Recognition of a DUF5615 protein by a nanobody

The target is a DUF5615 domain-containing protein from Terriglobia, and the sequence used here may be a single domain of it. The binder is a nanobody of 116 residues.

Target sequence: MIALLLDQGLAPGAAAILRERGFDAIHVIEIGLDRADDSDILAAARLQNRTCVTLDHDFHTHLAVAGQGRPSVILLRIEGLVAAEQADLIGSICINCDALLTEGAAVSADGRSLRVRRLPLR

Starting nanobody: EVQLVESGGGQVETGGSLRLSCQASGSISSITRMAWFRQRPGKEREFVATIMNIFGIITYGSSVKGRFTISRDNAKSTVYLQMNSLKPEDTAVYYCYAYSGGRKSWGQGTQVTVSS

Here is the predicted structure of the unmutated complex.
């Protein structure tokens, strides 16, 4: 089961809903990283072996610069989702992409489909 | 552009049922998410239910889960909201919503009134 770290772009309630559904999910506010830079969040996710979830398109730049095979990242490219919608989408991605996220991948979802790129990015 | 037209609102007694319809027209092939929101008297607009194209995900607001059912008829470009076990707290203007190509579209709203 993929462990998750949701960044400040996502609702803290989405992490709580994911936990109610049996996912190991935390939000950056729960570990005092709600004001941290993207690089700090990626480092924390890697240290704790968590897949990072973000809405921030600039996360691609940090993944490319890091040049590392972990952490996996889920980028949501769908705006205006409430916490429950975020949780359902994240959970579905985890179920459908479990092996890829375990091995190291960047997954983006745009409401129609998924794009998957294996890490490291170049 | 996407145009949305709601129908099916009205007045019903507590415990009753209503079915709302929302027909989409225009540039409907780019719709990725259709939803229902509602605005209760004196409250901000709140999420009720959504259906997304990706994985066919359906999500309900906690206050309606188990009582309301969202469904879609793709041939008619129509989304439905079946509302059962209605309570006075469900009294609101119900708005249809579509997300299409990065743009948000709202219907004009339909009034639902649940009497005690």
């Amino acid at each position: 089961m993929i462990a998750l770290l949701l960044d400040q772009g996502l609702a803290p309630g989405a992490a709580a809903i994911l936990r109610e559904r049996g996912f190991d999910a935390i939000h950056v506010i729960e570990i005092g990283l709600d004001r941290a830079d993207d690089s700090d969040i990626l480092a924390a996710a890697r240290l704790q072996n968590r897949t990072c979830v973000t809405l921030d398109h600039d996360f691609h730049t940090h993944l490319a610069v890091a040049g590392q095979g972990r952490p996996s990242v889920i980028l949501l490219r769908i705006e205006g989702l409430v916490a429950a919608e975020q949780a359902d989408l994240i959970g579905s991605i985890c179920i459908n992409c479990d092996a890829l996220l375990t091995e190291g991948a960047a997954v983006s979802a745009d409401g129609r489909s998924l794009r998957v790129r294996r890490l490291p990015l170049r | 552009e996407v145009q949305l037209v709601e129908s099916g609102g009205g007045q019903v007694e507590t415990g009753g049922s209503l079915r709302l319809s929302c027909q989409a027209s225009g540039s409907i092939s780019s719709i990725t998410r259709m939803a229902w929101f509602r605005q209760r008297p004196g409250k901000e607009r709140e999420f009720v239910a959504t259906i997304m194209n990706i994985f066919g995900i359906i999500t309900y607001g906690s206050s309606v889960k188990g009582r309301f059912t969202i469904s879609r008829d793709n041939a008619k470009s129509t989304v439905y909201l079946q509302m059962n076990s209605l309570k006075p707290e469900d009294t609101a203007v119900y708005y249809c919503y579509a997300y299409s190509g990065g743009r948000k579209s709202w219907g004009q709203g339909t009034q639902v009134t649940v009497s005690s």

The site has a helical face, bearing target residues A84, E85, D88, L89, S92, I93 and N96, with R21 nearby. Beside it lie a loop from I78 to V82 and another from D110 to S113, which leads into a strand at L114. The starting nanobody meets this surface mainly through its first two binding loops, CDR1 and CDR2.

All structures and binding outcomes here are computational estimates, and none has been measured. Each trial makes substitutions in the parent sequence, meaning the best design so far, and is judged against it.

The first trial makes S30T and R33Y in CDR1, and the predicted result is a large loss of binding. In the parent, binder S30 forms a backbone hydrogen bond to target R112, while binder R33 lies against L81, hydrogen bonds to the G80 backbone and forms a salt bridge with E85. The variant has no reliable pose. Tyrosine cannot replace the charge pair, a plausible cause, although the two substitutions are not separated.

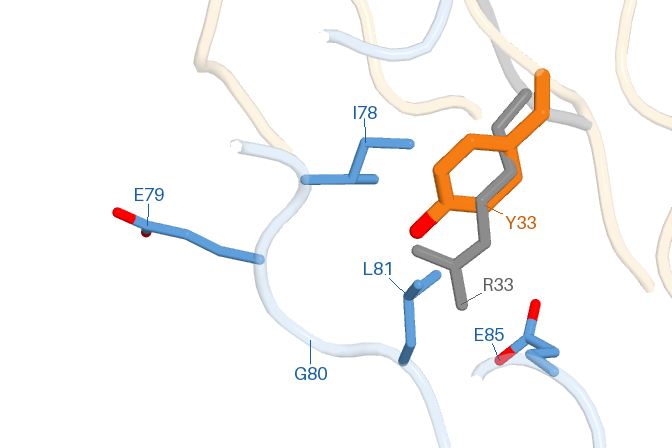
R33Y is overlaid on the parent pose near target G80, L81 and E85, with the old side chain gray, the new one orange and target residues blue. In every panel, a dashed line is a polar contact in that particular model; the text follows the consensus of the predictions, so the two can differ.

In the I57R variant, the modelled interaction is greatly weakened. I57, in CDR2, rests on target D88, L89 and S92. Arginine forms a salt bridge with D88 but leaves L89 and S92 and brings its charge close to target R21. Although binder F55 picks up L89, the new contacts apparently cannot repay the lost packing and the repulsion.

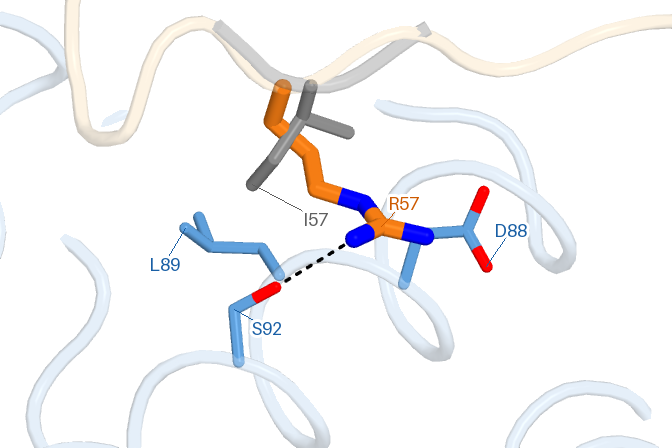
I57R is shown with target D88, L89 and S92.

With R33A, the computed complex seems far more loosely bound. Alanine cannot reach target G80, L81 or E85 as arginine does, and no convincing pose emerges. This substitution stands alone, so it shows that the side chain at binder position 33 matters in its own right.

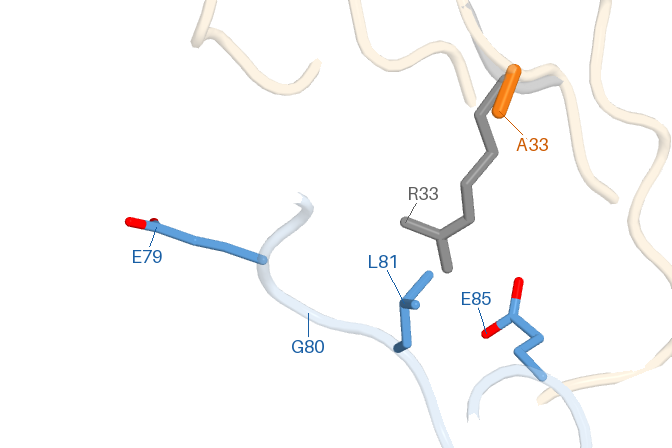
R33A is overlaid on the parent pose near target G80, L81 and E85.

The prediction for I54V in CDR2 is a large loss. Binder I54 fits among target L89 and residues G111 to L114, and its backbone hydrogen bonds to that of G111. Valine is only one carbon smaller, yet the variant cannot be placed with confidence, suggesting that this spot needs filling by a larger side chain.

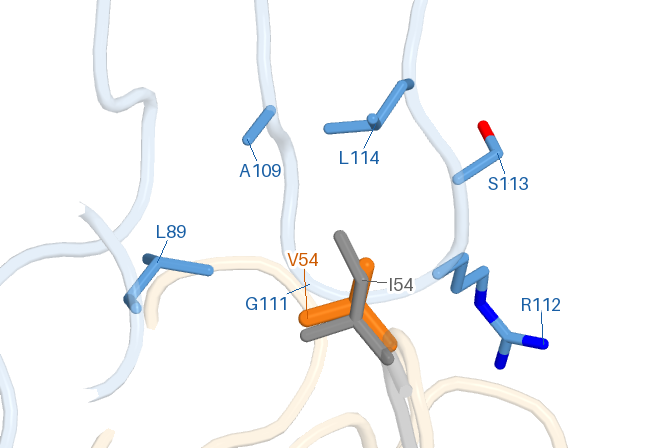
I54V is shown with target L89 and G111 to L114.

In the variant combining M52L and I58T in CDR2, the interaction is predicted to weaken. Methionine lies against target L81 and E85, whereas leucine contacts L89 instead. Binder position 58 only grazes D88 with either residue, and binder N53 gains a backbone hydrogen bond with G111. The shifted packing may be the cost, but I58T could also contribute.

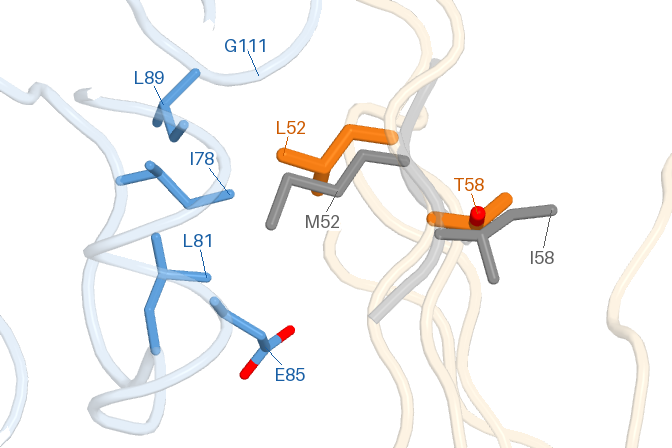
M52L and I58T are shown with target L81, E85, L89 and G111.

With M52H and I58Y, the modelled complex seems much more loosely bound. A polar histidine replaces the methionine that covers target L81 and E85, and a bulky tyrosine enters at the fringe near D88. With no dependable pose to inspect, either could be responsible.

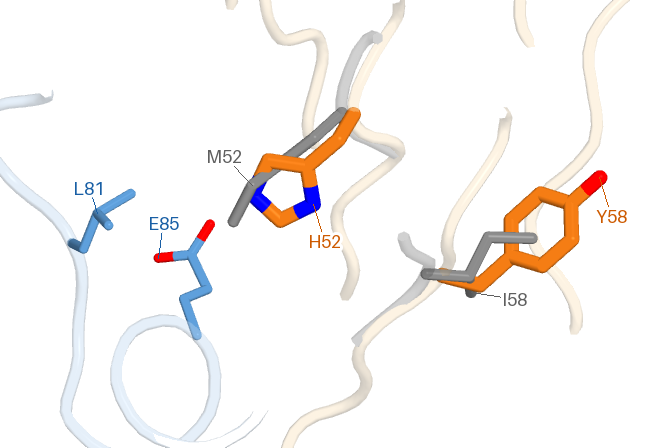
M52H and I58Y are overlaid on the parent pose near target L81 and E85.

The computed outcome for F55Y in CDR2 is a loss. Phenylalanine contacts target S92, I93, N96 and L114, and tyrosine keeps all but I93. The added hydroxyl probably suits this partly nonpolar patch less well and displaces the ring.

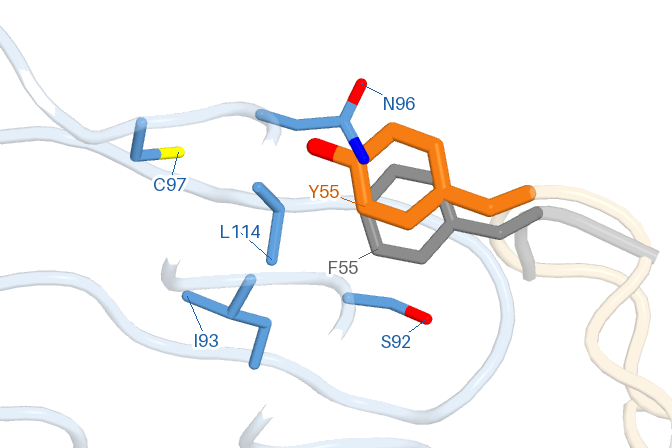
F55Y is shown with target S92, I93, N96 and L114.

In the variant carrying S29A in CDR1 and I54L, the predicted interaction is about the same, and the parent sequence stays. Position 29 loses its backbone hydrogen bond to target R112. Leucine keeps the contacts from G111 to L114 but releases L89, while binder M52 leaves E85 for L89 and G111. Unlike valine, leucine preserves the volume of isoleucine, which may explain the tolerance.

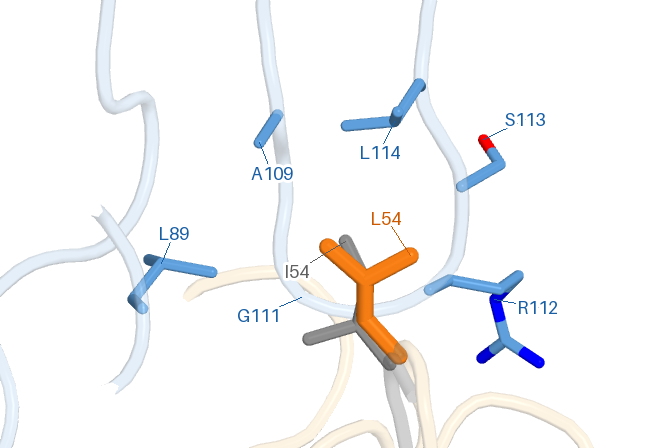
I54L is shown with target L89 and G111 to L114.

With S30P and R33Y, the complex is predicted to be far more loosely bound, and its pose is uncertain. Proline may distort the backbone that bonds to target R112, but the loss of the salt bridge from binder R33 to target E85 could be explanation enough.

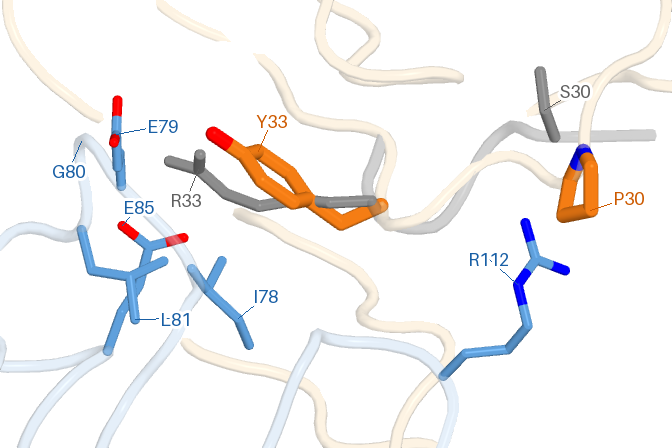
S30P and R33Y are overlaid on the parent pose near target L81, E85 and R112.

The prediction for S29E with S30R is essentially no change, and neither is kept. Binder E29 retains the backbone hydrogen bond to target R112 without forming a salt bridge. Binder R30 loses its hydrogen bond and sets a like charge near R112. These positions appear tolerant, though opposing effects could be cancelling.

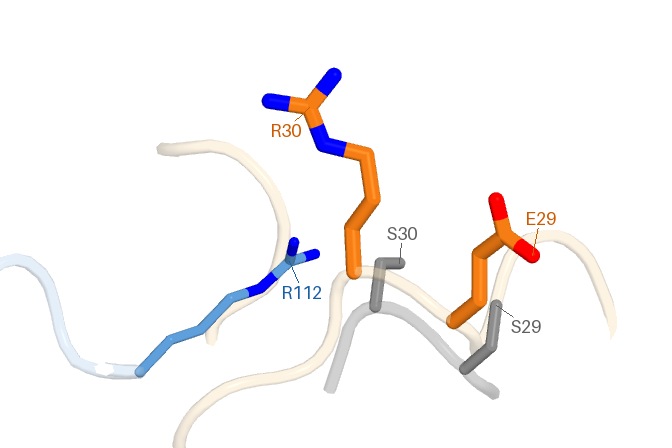
S29E and S30R are shown with target R112.

In the T59K variant, the computed interaction is severely weakened. T59, in CDR2, sits against target A84, E85 and D88 and hydrogen bonds to D88. Lysine complements their net charge but yields no reliable pose, perhaps because it is too long for such a close approach to the helix.

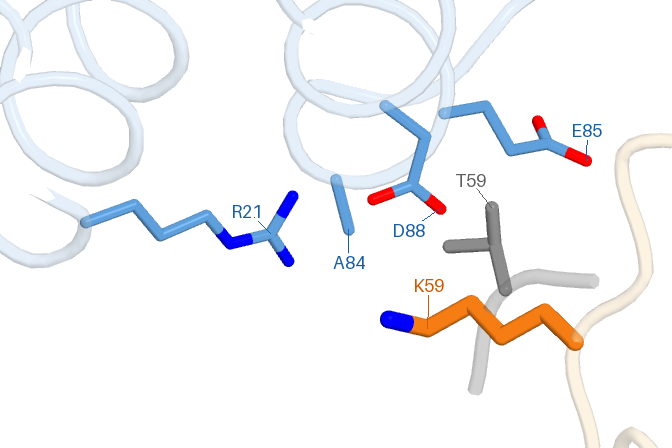
T59K is shown with target R21, A84, E85 and D88.

With G101D in the third binding loop, CDR3, the modelled complex seems more tightly bound. Neither glycine nor aspartate touches the target consistently in this comparison, so the contacts do not explain the gain. G101D enters the parent sequence.

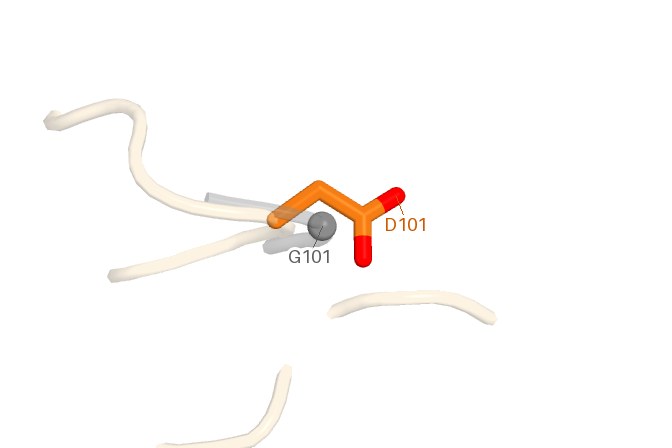
G101D is shown with no target residue close enough to be drawn.

The expected effect of I54S with F55S is a large loss. Together the parent residues cover target L89, I93, L114 and their neighbours. Two small polar serines leave no trustworthy pose, presumably because so much hydrophobic surface is removed.

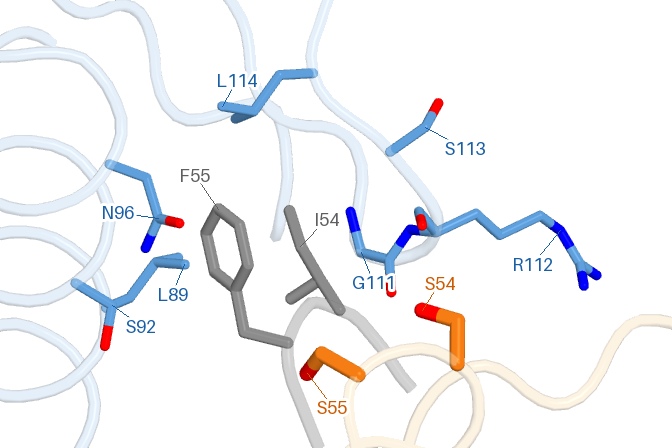
I54S and F55S are overlaid on the parent pose near target L89, S92, N96 and L114.

In the variant pairing T32D in CDR1 with I54L, the predicted interaction is strengthened. Like threonine, D32 lies against target G111 and R112, but it adds a salt bridge to R112 despite the nearby acid D110. L54 holds G111 to S113 and releases L89 and L114. Binder N53 gains contact with R112 and a backbone hydrogen bond with G111, binder M52 trades E85 for L89, and binder S29 loses its hydrogen bond. The salt bridge is a likely contributor, since I54L brings no gain alongside S29A, but T32D is not tested alone. Both substitutions join the parent sequence.

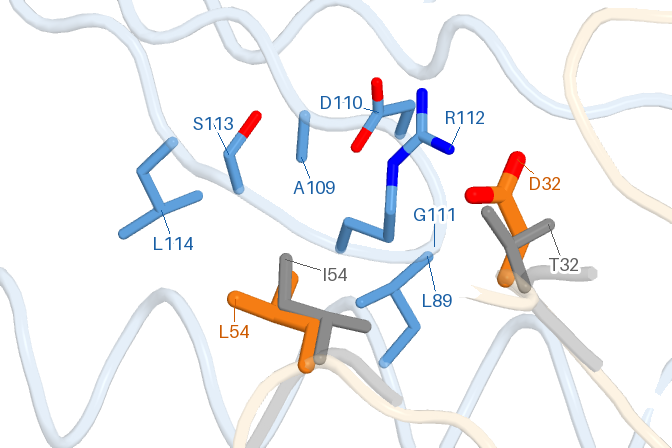
T32D and I54L are shown with target L89, D110, G111 and R112.

With S30T and T59I, the computed complex seems far more loosely bound and has no well-defined pose. Binder S30 by now only brushes target R112, whereas T59 still hydrogen bonds to D88. Suspicion therefore falls on isoleucine, which removes the hydroxyl and adds bulk, though S30T cannot be excluded.

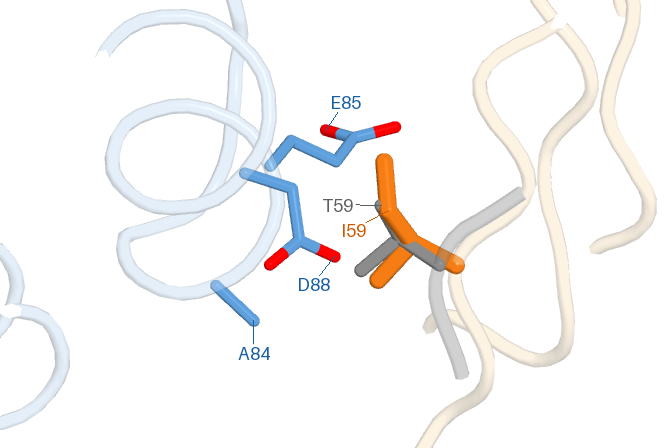
T59I is shown with target A84, E85 and D88.

The predicted result of T50D with M52L, both in CDR2, is a large loss. Binder T50 hydrogen bonds to target E85, and M52 contacts L81, L89 and G111. The variant cannot be placed reliably. Aspartate would confront E85 with a like charge, and M52L, already part of an unfavorable pair, may add to the damage.

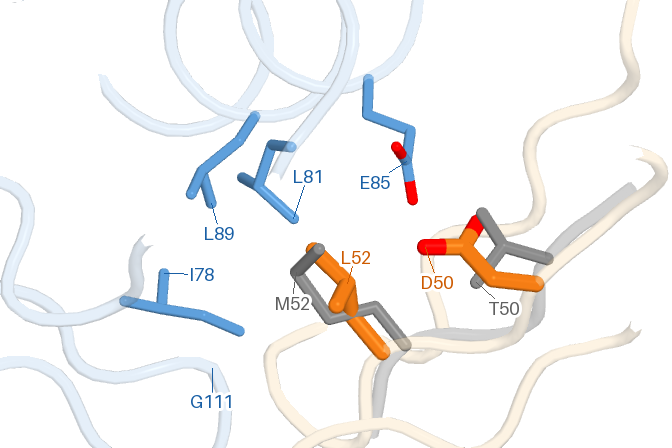
T50D and M52L are shown with target L81, E85, L89 and G111.

In the variant with R33K and M52F, the modelled interaction is strengthened. Lysine gives up arginine's contacts with target I78 and the G80 backbone but keeps L81 and the E85 salt bridge, suggesting that positive charge is the main requirement here. Phenylalanine keeps L81 and exchanges L89 and G111 for E85, where its flat ring may fit more snugly. Binder D32 loses its packing against R112 while keeping the salt bridge, and binder F55 leaves I93. The gain belongs to the pair, and both are carried forward.

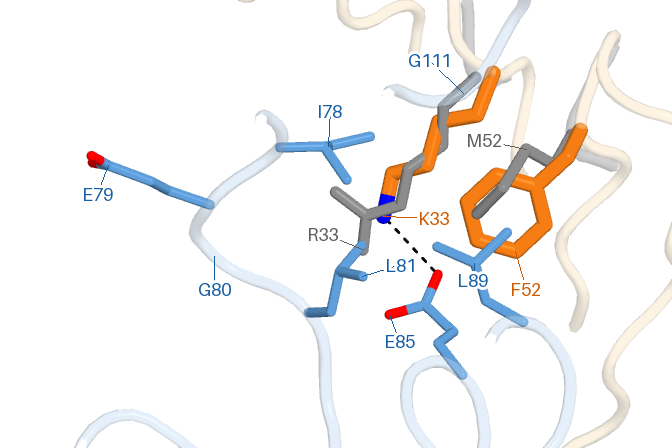
R33K and M52F are shown with target I78, G80, L81, E85 and L89.

With D32R, the predicted complex seems more loosely bound. Arginine contacts target D110 and G111 and hydrogen bonds to the R77 backbone, but it faces R112 with a like charge where aspartate forms a salt bridge. Binder F55 also loses S92, and binder D101 no longer lies near D110. Complementing R112 appears to matter more here than complementing D110.

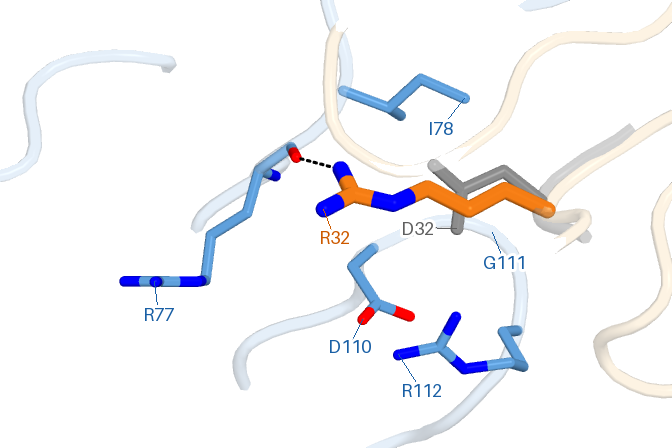
D32R is shown with target R77, D110, G111 and R112.

The best design carries T32D, R33K, M52F, I54L and G101D. It is predicted to bind far better than the starting nanobody, and its interface is modelled with confidence.

Final nanobody: EVQLVESGGGQVETGGSLRLSCQASGSISSIDKMAWFRQRPGKEREFVATIFNLFGIITYGSSVKGRFTISRDNAKSTVYLQMNSLKPEDTAVYYCYAYSDGRKSWGQGTQVTVSS

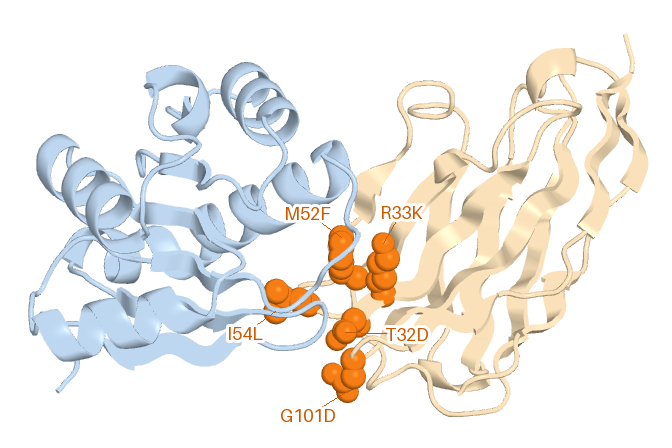
The final complex is shown with the target pale blue, the binder pale orange and the side chains that differ from the start as orange spheres.

The predictions favor a binder that answers two target charges. E85 takes a positive side chain at binder position 33 and a hydrogen bond from T50. Target R112 takes an aspartate at position 32, and in the final model it also forms a salt bridge with binder D101, even though both acids lie near target D110. On the helix, a small hydroxyl-bearing threonine at position 59 suits D88.

Around these polar contacts, the favored binder surface is hydrophobic: framework F47 on target V82, phenylalanine at 52 (tested together with K33) on L81 and E85, leucine or isoleucine at 54 against the G111 loop, phenylalanine at 55 by L114, and isoleucine at 57 across D88, L89 and S92. Binder positions 29 and 30 seem more forgiving. The predictions argue against removing the charge at 33, reversing it at 32, shrinking 54, adding a hydroxyl at 55 and, less certainly, placing an acid at 50. They also disfavor long basic side chains at 57 and 59, however acidic the facing helix.